Substitutions in an antibody Fv against the ATP synthase epsilon chain

The target is the ATP synthase epsilon chain from Psychromonas, or possibly one domain of it: MAAQIQLKILLPYATFAEKLDVERIVAETNLGFIGILPNRLDCSAVLTAGIFCYQCKNKAEVFIAVDQGILVKTGFNVLVSVRRAIGQADLSRLHALVKKEFLVVDENEKRLQATMVKLETGFLRQLGNFQHQ

The starting Fv, with its heavy chain (HC) and light chain (LC) each numbered sequentially: VH: DVQLQESGPSLVKPSQTLSLTCSVTGDSISDEAWSWIRKFPGNRLEYMGYVEDKENPYYNPSLKSRISITRDTSKNQYYLDLNSVTTEDTATYYCANGSLDYWGQGTLVTVSA VL: DIVLTQSPATLSVTPGNSVSLSCRASQSVVAFLHWYQQKSHESPRLLIKFTNDRESGIPSRFSGSGSGTDFTLSINSVETEDFGMYFCQQDLLGLYTFGGGTKLEIK

Predicted structure:
Amino acid sequence: MAAQIQLKILLPYATFAEKLDVERIVAETNLGFIGILPNRLDCSAVLTAGIFCYQCKNKAEVFIAVDQGILVKTGFNVLVSVRRAIGQADLSRLHALVKKEFLVVDENEKRLQATMVKLETGFLRQLGNFQHQ
Amino acid sequence: DVQLQESGPSLVKPSQTLSLTCSVTGDSISDEAWSWIRKFPGNRLEYMGYVEDKENPYYNPSLKSRISITRDTSKNQYYLDLNSVTTEDTATYYCANGSLDYWGQGTLVTVSA
Amino acid sequence: DIVLTQSPATLSVTPGNSVSLSCRASQSVVAFLHWYQQKSHESPRLLIKFTNDRESGIPSRFSGSGSGTDFTLSINSVETEDFGMYFCQQDLLGLYTFGGGTKLEIK
């Protein structure tokens, strides 16, 4: 009998999915896709907003758009804790949904940080120029 | 003990619809995904798509406008329809399970005037 | 699409010798690379799944290795029954693709 993953996907207030016969998992990290198989080493990973996929033997791939979270594999148990998750069959729609819904807040935070750095740098340059005068 | 067997015409004329049947024995087709793959002359394999119980079928984008994969659980069969065929669709067609570890024998379909 | 390039296209070997067949992916498939054998007038037969997991009933002289973009099927001490076509296949996400094949033939 081939070994199988027991997968649980958690949201802050609910269990999104629980599957006991998973053959493989694919998830996105900031360094690219990672793959989880039953007979591979335990691991943990920080997930970025992106596509999460799992597949039971002889079943269709299940695609899920997930927000940021973590994945921990311990033996044959995989626990995934993410901020949000939305299931869809159409992979192209999930990519668009991730980009529109899950990444927008991060873009605003990045723009604010960049703006703050520019303001701080400009202020320090002005202060430096004043002191040299 | 799962066995798959392709059936259908061996010769199809250009512009017609190629229709094949896969008969599955030794297991029910319910609740699983079932695939079609073809092998062209010259040994190039192409995954065509799958069908499953409740979800939309998945189709290779290169075939999406021409392909339909359907099933009939009461007959334990699933089907391939490929519209508007050309001679470039000449290939050996295989049915297979979702994990691609059980394959049918394959059936050669020649598209010729 | 993820393109799988197999080399060499043809490999001639004397039975008893060992060989390695190469499969290179156009982008990382992580470990989701599988190997099939197809003899004349037969259906493809799964040999190795997920890079190195030998399928039940496959002789131990077959082994797989690699990761990311570069994968190898090794056959230790080739037997006369091993001659035929070998294909790699990837199933990372969405569309599954196959390599062009390597023909293993007697020298």

Every structure and binding effect described here is a computer prediction, and none is a measurement.

HC G98, in CDR-H3, only grazes the target's N58. Does HC G98→A do anything to predicted binding at all? Not really, it's neutral. The new methyl group rests against N58, and LC K49 no longer sits near the like-charged target K57, but HC S99 loses its backbone hydrogen bond to N58. These small gains and losses may cancel. The starting design remains the incumbent, the best so far.

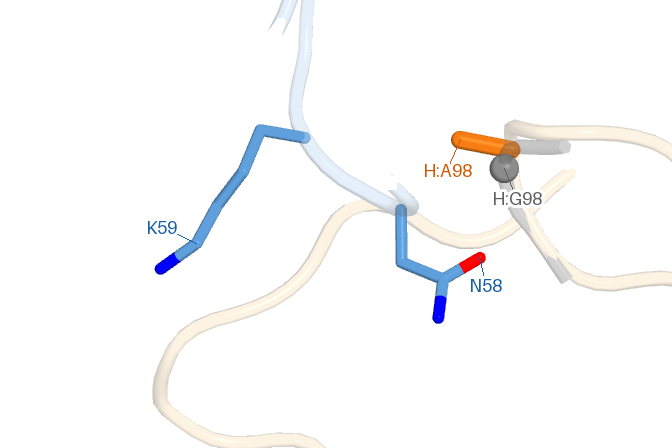
HC G98→A beside target N58 and K59, with the old side chain in gray, the new one in orange and target residues in blue. Dashes in these pictures mark polar contacts in a single prediction; the text counts only contacts that most of the models share.

HC E52, in CDR-H2, makes faint contact with the target's A60. Is the modelled interaction likely to be reinforced by HC E52→K? No, it is likely undermined, and badly. The variant cannot be placed on the target with confidence, so there are no new contacts to read. A60 shares a loop with K57 and K59, and turning an acid into a base near those lysines plausibly brings repulsion. E52 stays.

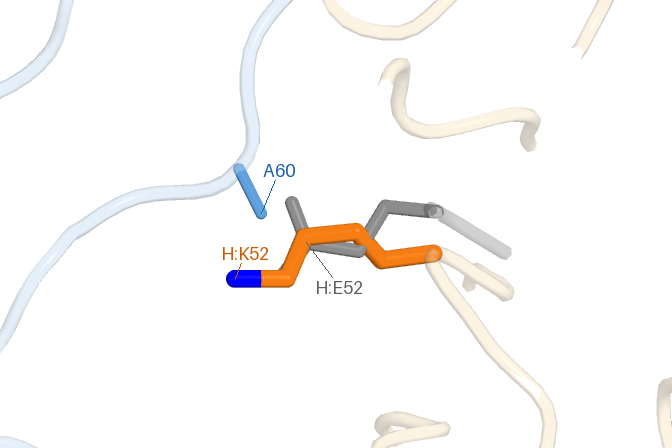
HC E52→K near target A60.

HC S99, in CDR-H3, hydrogen bonds to the target's N58 through both backbone and side chain. I need a binder at least as good as the incumbent, so does HC S99→F clear that bar? No, it is predicted to fall far short. No reliable binding arrangement emerges. Phenylalanine lacks serine's hydroxyl and is much larger, so it probably both breaks hydrogen bonds and crowds the loop that carries N58. The serine is kept.

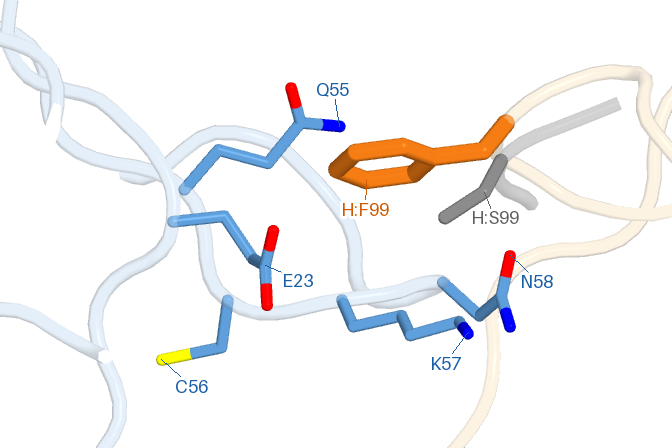
HC S99→F with target E23, Q55, C56, K57 and N58.

HC D101, also in CDR-H3, forms a salt bridge with the target's K57. Would HC D101→Y be considered an affinity-maturing change? No, predicted affinity stays about flat. The tyrosine finds no lasting partner on the target, and HC S99 gives up its hydrogen bond to the N58 backbone. That these losses cost so little suggests the salt bridge is dispensable, as charge pairs exposed to water often are. The incumbent is unchanged.

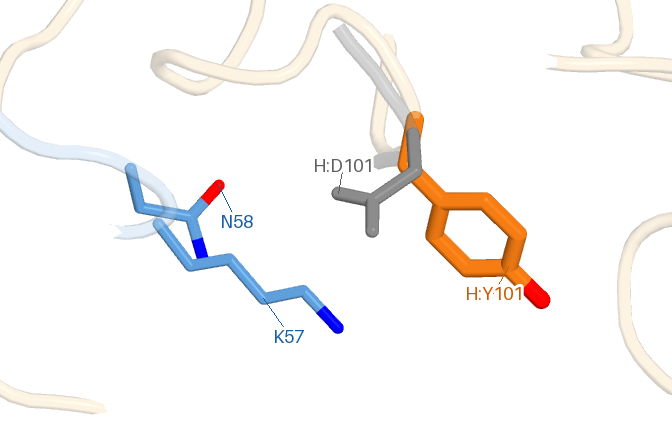
HC D101→Y with target K57 and N58.

LC G94, in CDR-L3, makes a backbone hydrogen bond to the target's E61. Is LC G94→N an upgrade over the incumbent for binding? No, it's a large predicted downgrade. The model no longer settles on a convincing complex. Glycine fits tight spaces and bends in ways other residues find harder, so a side chain here may obstruct the target or distort the loop, whose L92 and L93 also touch it. G94 stays.

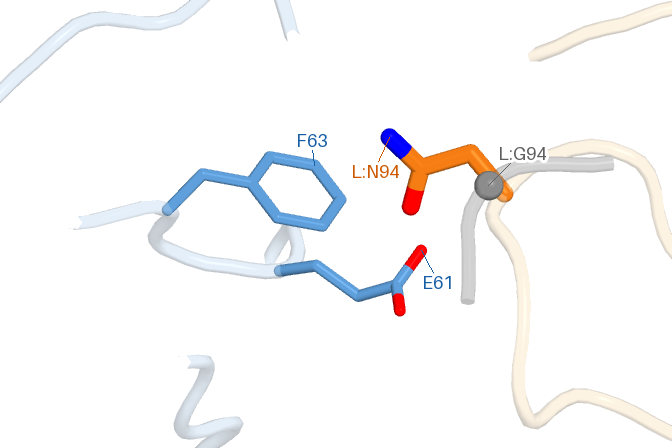
LC G94→N, with the variant laid onto the earlier design's pose beside target E61 and F63.

HC P57 lies in CDR-H2 and has no consistent contact with the target. Does HC P57→I do anything to binding at all? Yes, it is predicted to strengthen it. The isoleucine is no more engaged with the target than the proline was, but nearby HC E52 now leans against target K59. Removing proline's backbone constraint may let CDR-H2 settle more favorably, though the contacts alone do not establish that. This design becomes the incumbent.

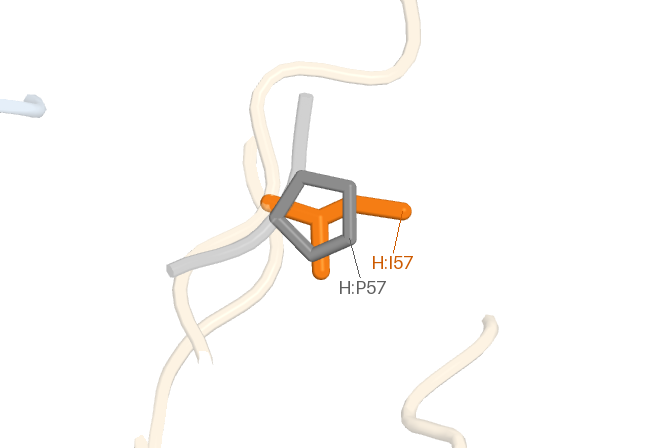
HC P57→I, with no target residue close enough to be drawn.

LC N52, in CDR-L2, hydrogen bonds to R40 in a target loop. Is the modelled interaction likely to be reinforced by LC N52→V? Yes, it is likely reinforced. Valine cannot make that side-chain bond and only brushes R40, and LC L93 loses a contact with target I51. However, the framework residue LC K49 gains a salt bridge with target E23. The benefit may therefore come from a small adjustment around CDR-L2 that outweighs the lost bond. LC V52 joins HC I57 in the new incumbent.

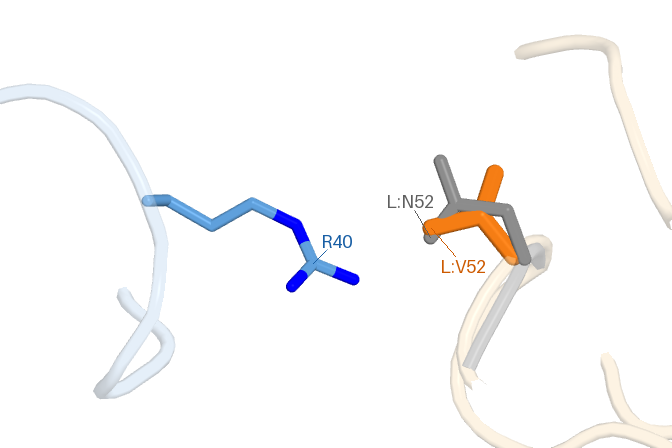
LC N52→V beside target R40, with the old binder laid onto the new pose.

HC A33, in CDR-H1, shares a backbone-to-backbone hydrogen bond with the target's N58 and nestles against K59. If I need to at least match the incumbent, does HC A33→D clear that bar? No, its predicted binding falls far short. An acid beside a lysine might look attractive, but the variant yields no trustworthy pose. Where two backbones meet so closely, there is probably little room for a larger side chain, or for the water a carboxylate needs. The substitution is dropped.

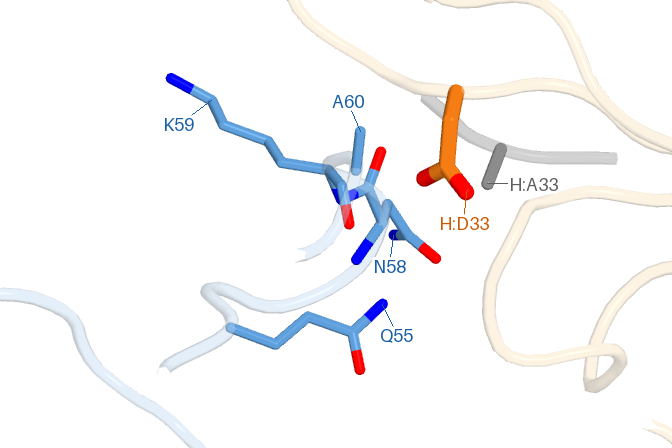
HC A33→D with target Q55, N58, K59 and A60.

LC D53, in CDR-L2, forms a salt bridge with the target's R40 in the incumbent. Would LC D53→S count as affinity-maturing? No, it erodes predicted affinity. The serine holds no regular contact with the target, and the Fv shifts position. A short, neutral side chain cannot replace the charge pair, which seems to help hold this part of the interface in place. D53 is retained.

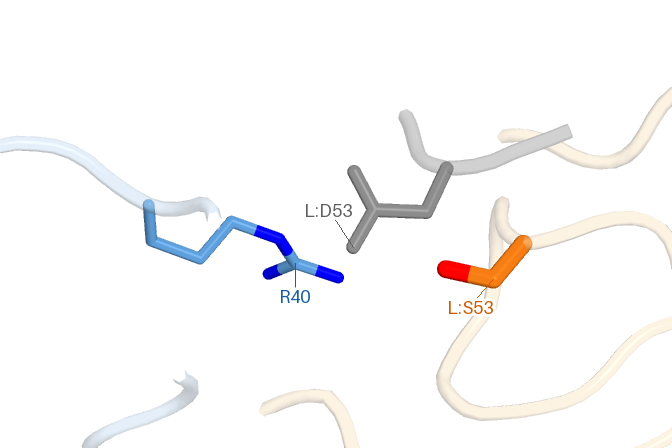
LC D53→S near target R40.

HC A33 still has its backbone bond to target N58 and its contact with K59. Is HC A33→H an upgrade over the incumbent? No, it's a predicted downgrade, though milder than with aspartate. Histidine keeps the backbone bond and presses against both N58 and K59, while the pose moves and LC D91 gains a salt bridge with target R24. The added contacts do not pay off, perhaps because the ring fits only by displacing the Fv. Both replacements suggest that this position suits a small residue, and alanine stays.

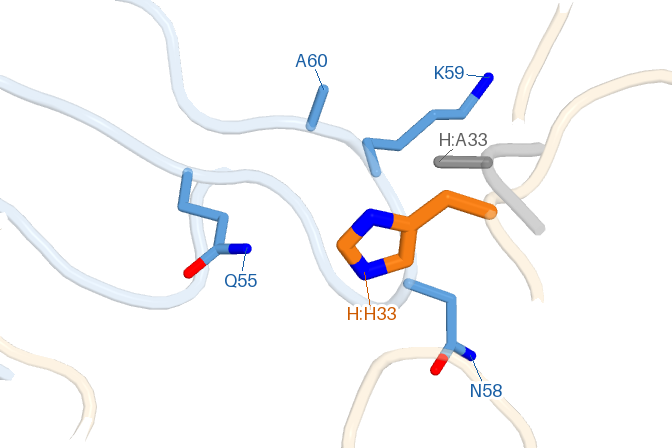
HC A33→H with target Q55, N58, K59 and A60.

LC D91, in CDR-L3, hydrogen bonds to the target's R24 through its backbone. Does LC D91→H do anything to binding at all? Yes, the prediction is that it strengthens it. Histidine preserves that bond, adds hydrogen bonds to both R24 and E61, and lies against E61. Its ring can both donate and accept hydrogen bonds, which suits a spot between a base and an acid, and the change also removes a negative charge near E61. The new incumbent carries LC H91 along with HC I57 and LC V52.

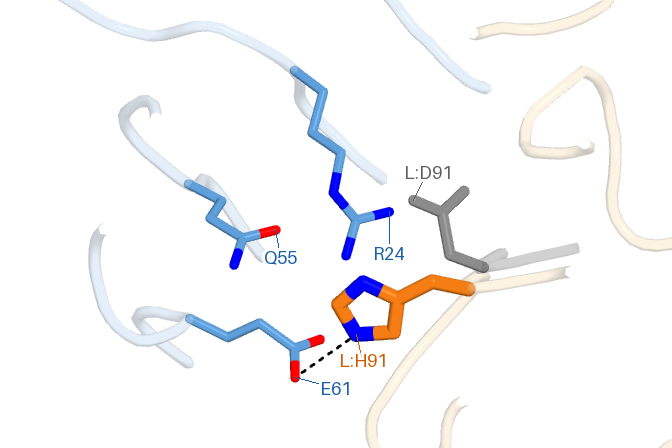
LC D91→H with target R24, Q55 and E61.

LC L95 is also in CDR-L3 but has no persistent contact with the target. Is the modelled interaction likely to be reinforced by LC L95→Q? No, it is likely left as is. Glutamine finds no stable partner either, which probably explains why trading a greasy side chain for a polar one matters so little. The incumbent keeps its leucine.

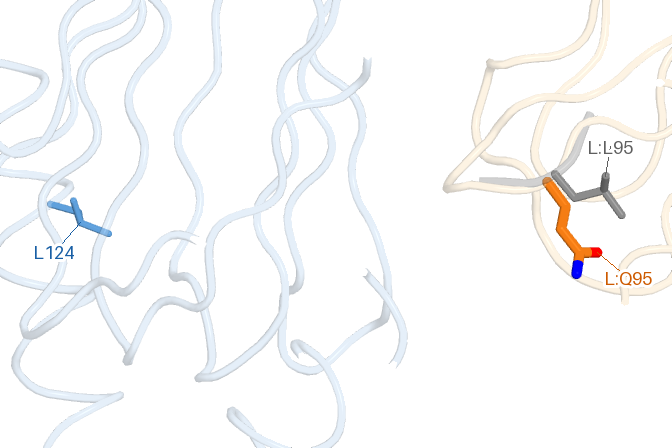
LC L95→Q near target L124.

HC D31, in CDR-H1, makes a backbone hydrogen bond to the target's K59. I need a binder at least as good as the incumbent, so does HC D31→Y qualify? Yes, it roughly matches it in predicted binding. The bond survives, as one might expect when it does not use the side chain. HC E52 also gains a salt bridge with K59, with no clear overall benefit. The incumbent stands, with D31.

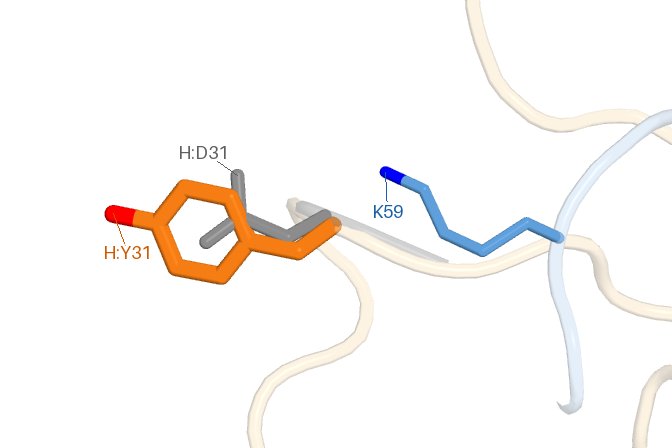
HC D31→Y beside target K59.

HC N56, in CDR-H2, rests against the target's A60. Would HC N56→Y be considered affinity-maturing? No, computed affinity stays about level. Tyrosine touches the same alanine and picks up no other partner, so its extra surface apparently goes unused. The substitution is not carried forward.

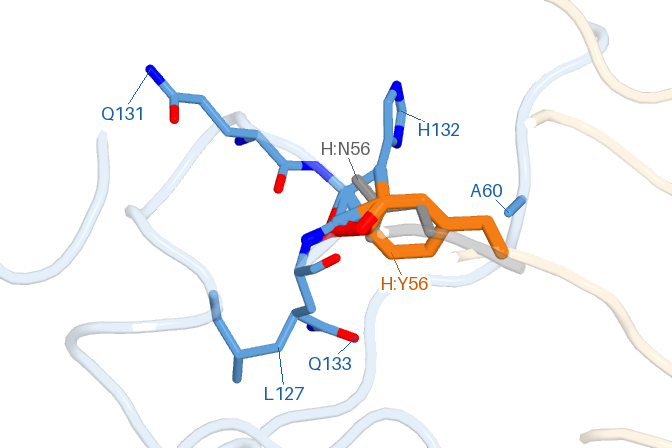
HC N56→Y with target A60, L127, Q131, H132 and Q133.

LC Q27, in CDR-L1, has no sustained contact with the target. Is LC Q27→A an upgrade over the incumbent for binding? No, it's predicted to be a sideways move. Alanine does not engage the target either, so shortening the side chain seems to remove nothing the interface relies on. Q27 stays.

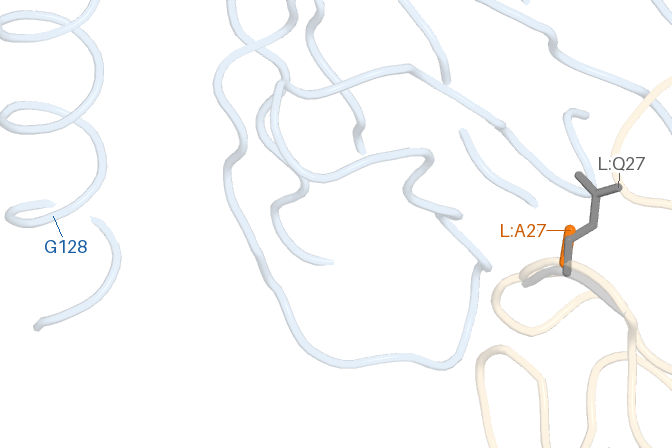
LC Q27→A near target G128.

The best design overall combines HC P57→I, LC N52→V and LC D91→H. It is predicted to bind far better than the starting Fv, with a confidently modelled interface.

Its sequence is: VH: DVQLQESGPSLVKPSQTLSLTCSVTGDSISDEAWSWIRKFPGNRLEYMGYVEDKENIYYNPSLKSRISITRDTSKNQYYLDLNSVTTEDTATYYCANGSLDYWGQGTLVTVSA VL: DIVLTQSPATLSVTPGNSVSLSCRASQSVVAFLHWYQQKSHESPRLLIKFTVDRESGIPSRFSGSGSGTDFTLSINSVETEDFGMYFCQQHLLGLYTFGGGTKLEIK

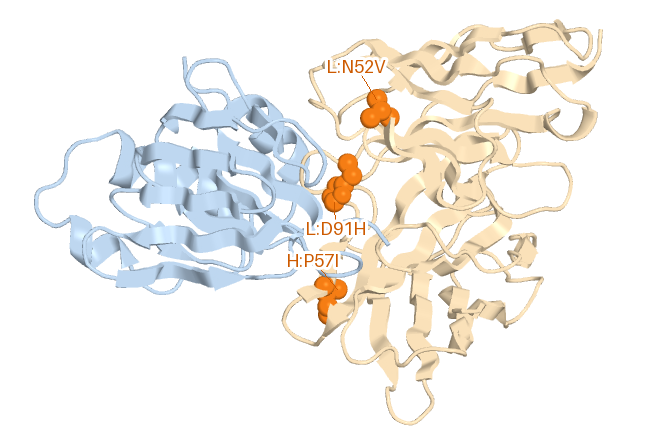
The whole final complex, with the target in pale blue, the binder in pale orange and the side chains that differ from the start as orange spheres.

So what does this target want from a binder? Along its loop from K57 to E61, the predictions favor small residues that allow close hydrogen bonding: alanine at HC 33 and serine at HC 99 against N58, and glycine at LC 94 against E61. They also favor glutamate over lysine at HC 52, near target K59, and isoleucine over proline at HC 57, apparently for an indirect reason.

Elsewhere, the models favor histidine at LC 91 to bridge target R24 and E61, and aspartate at LC 53 to pair with R40, with valine beside it at LC 52. Hydrophobic LC V30, F32, F50, L92 and L93 cover a target surface that includes V26, F33, L37 and F63, although no substitution tests them.

The predictions argue against enlarging HC 33, HC 99 or LC 94, placing a positive charge at HC 52, or removing the acid at LC 53. The substitutions tried at HC 31, 56, 98 and 101 and at LC 27 and 95 make little predicted difference, so those positions look like the more forgiving ones.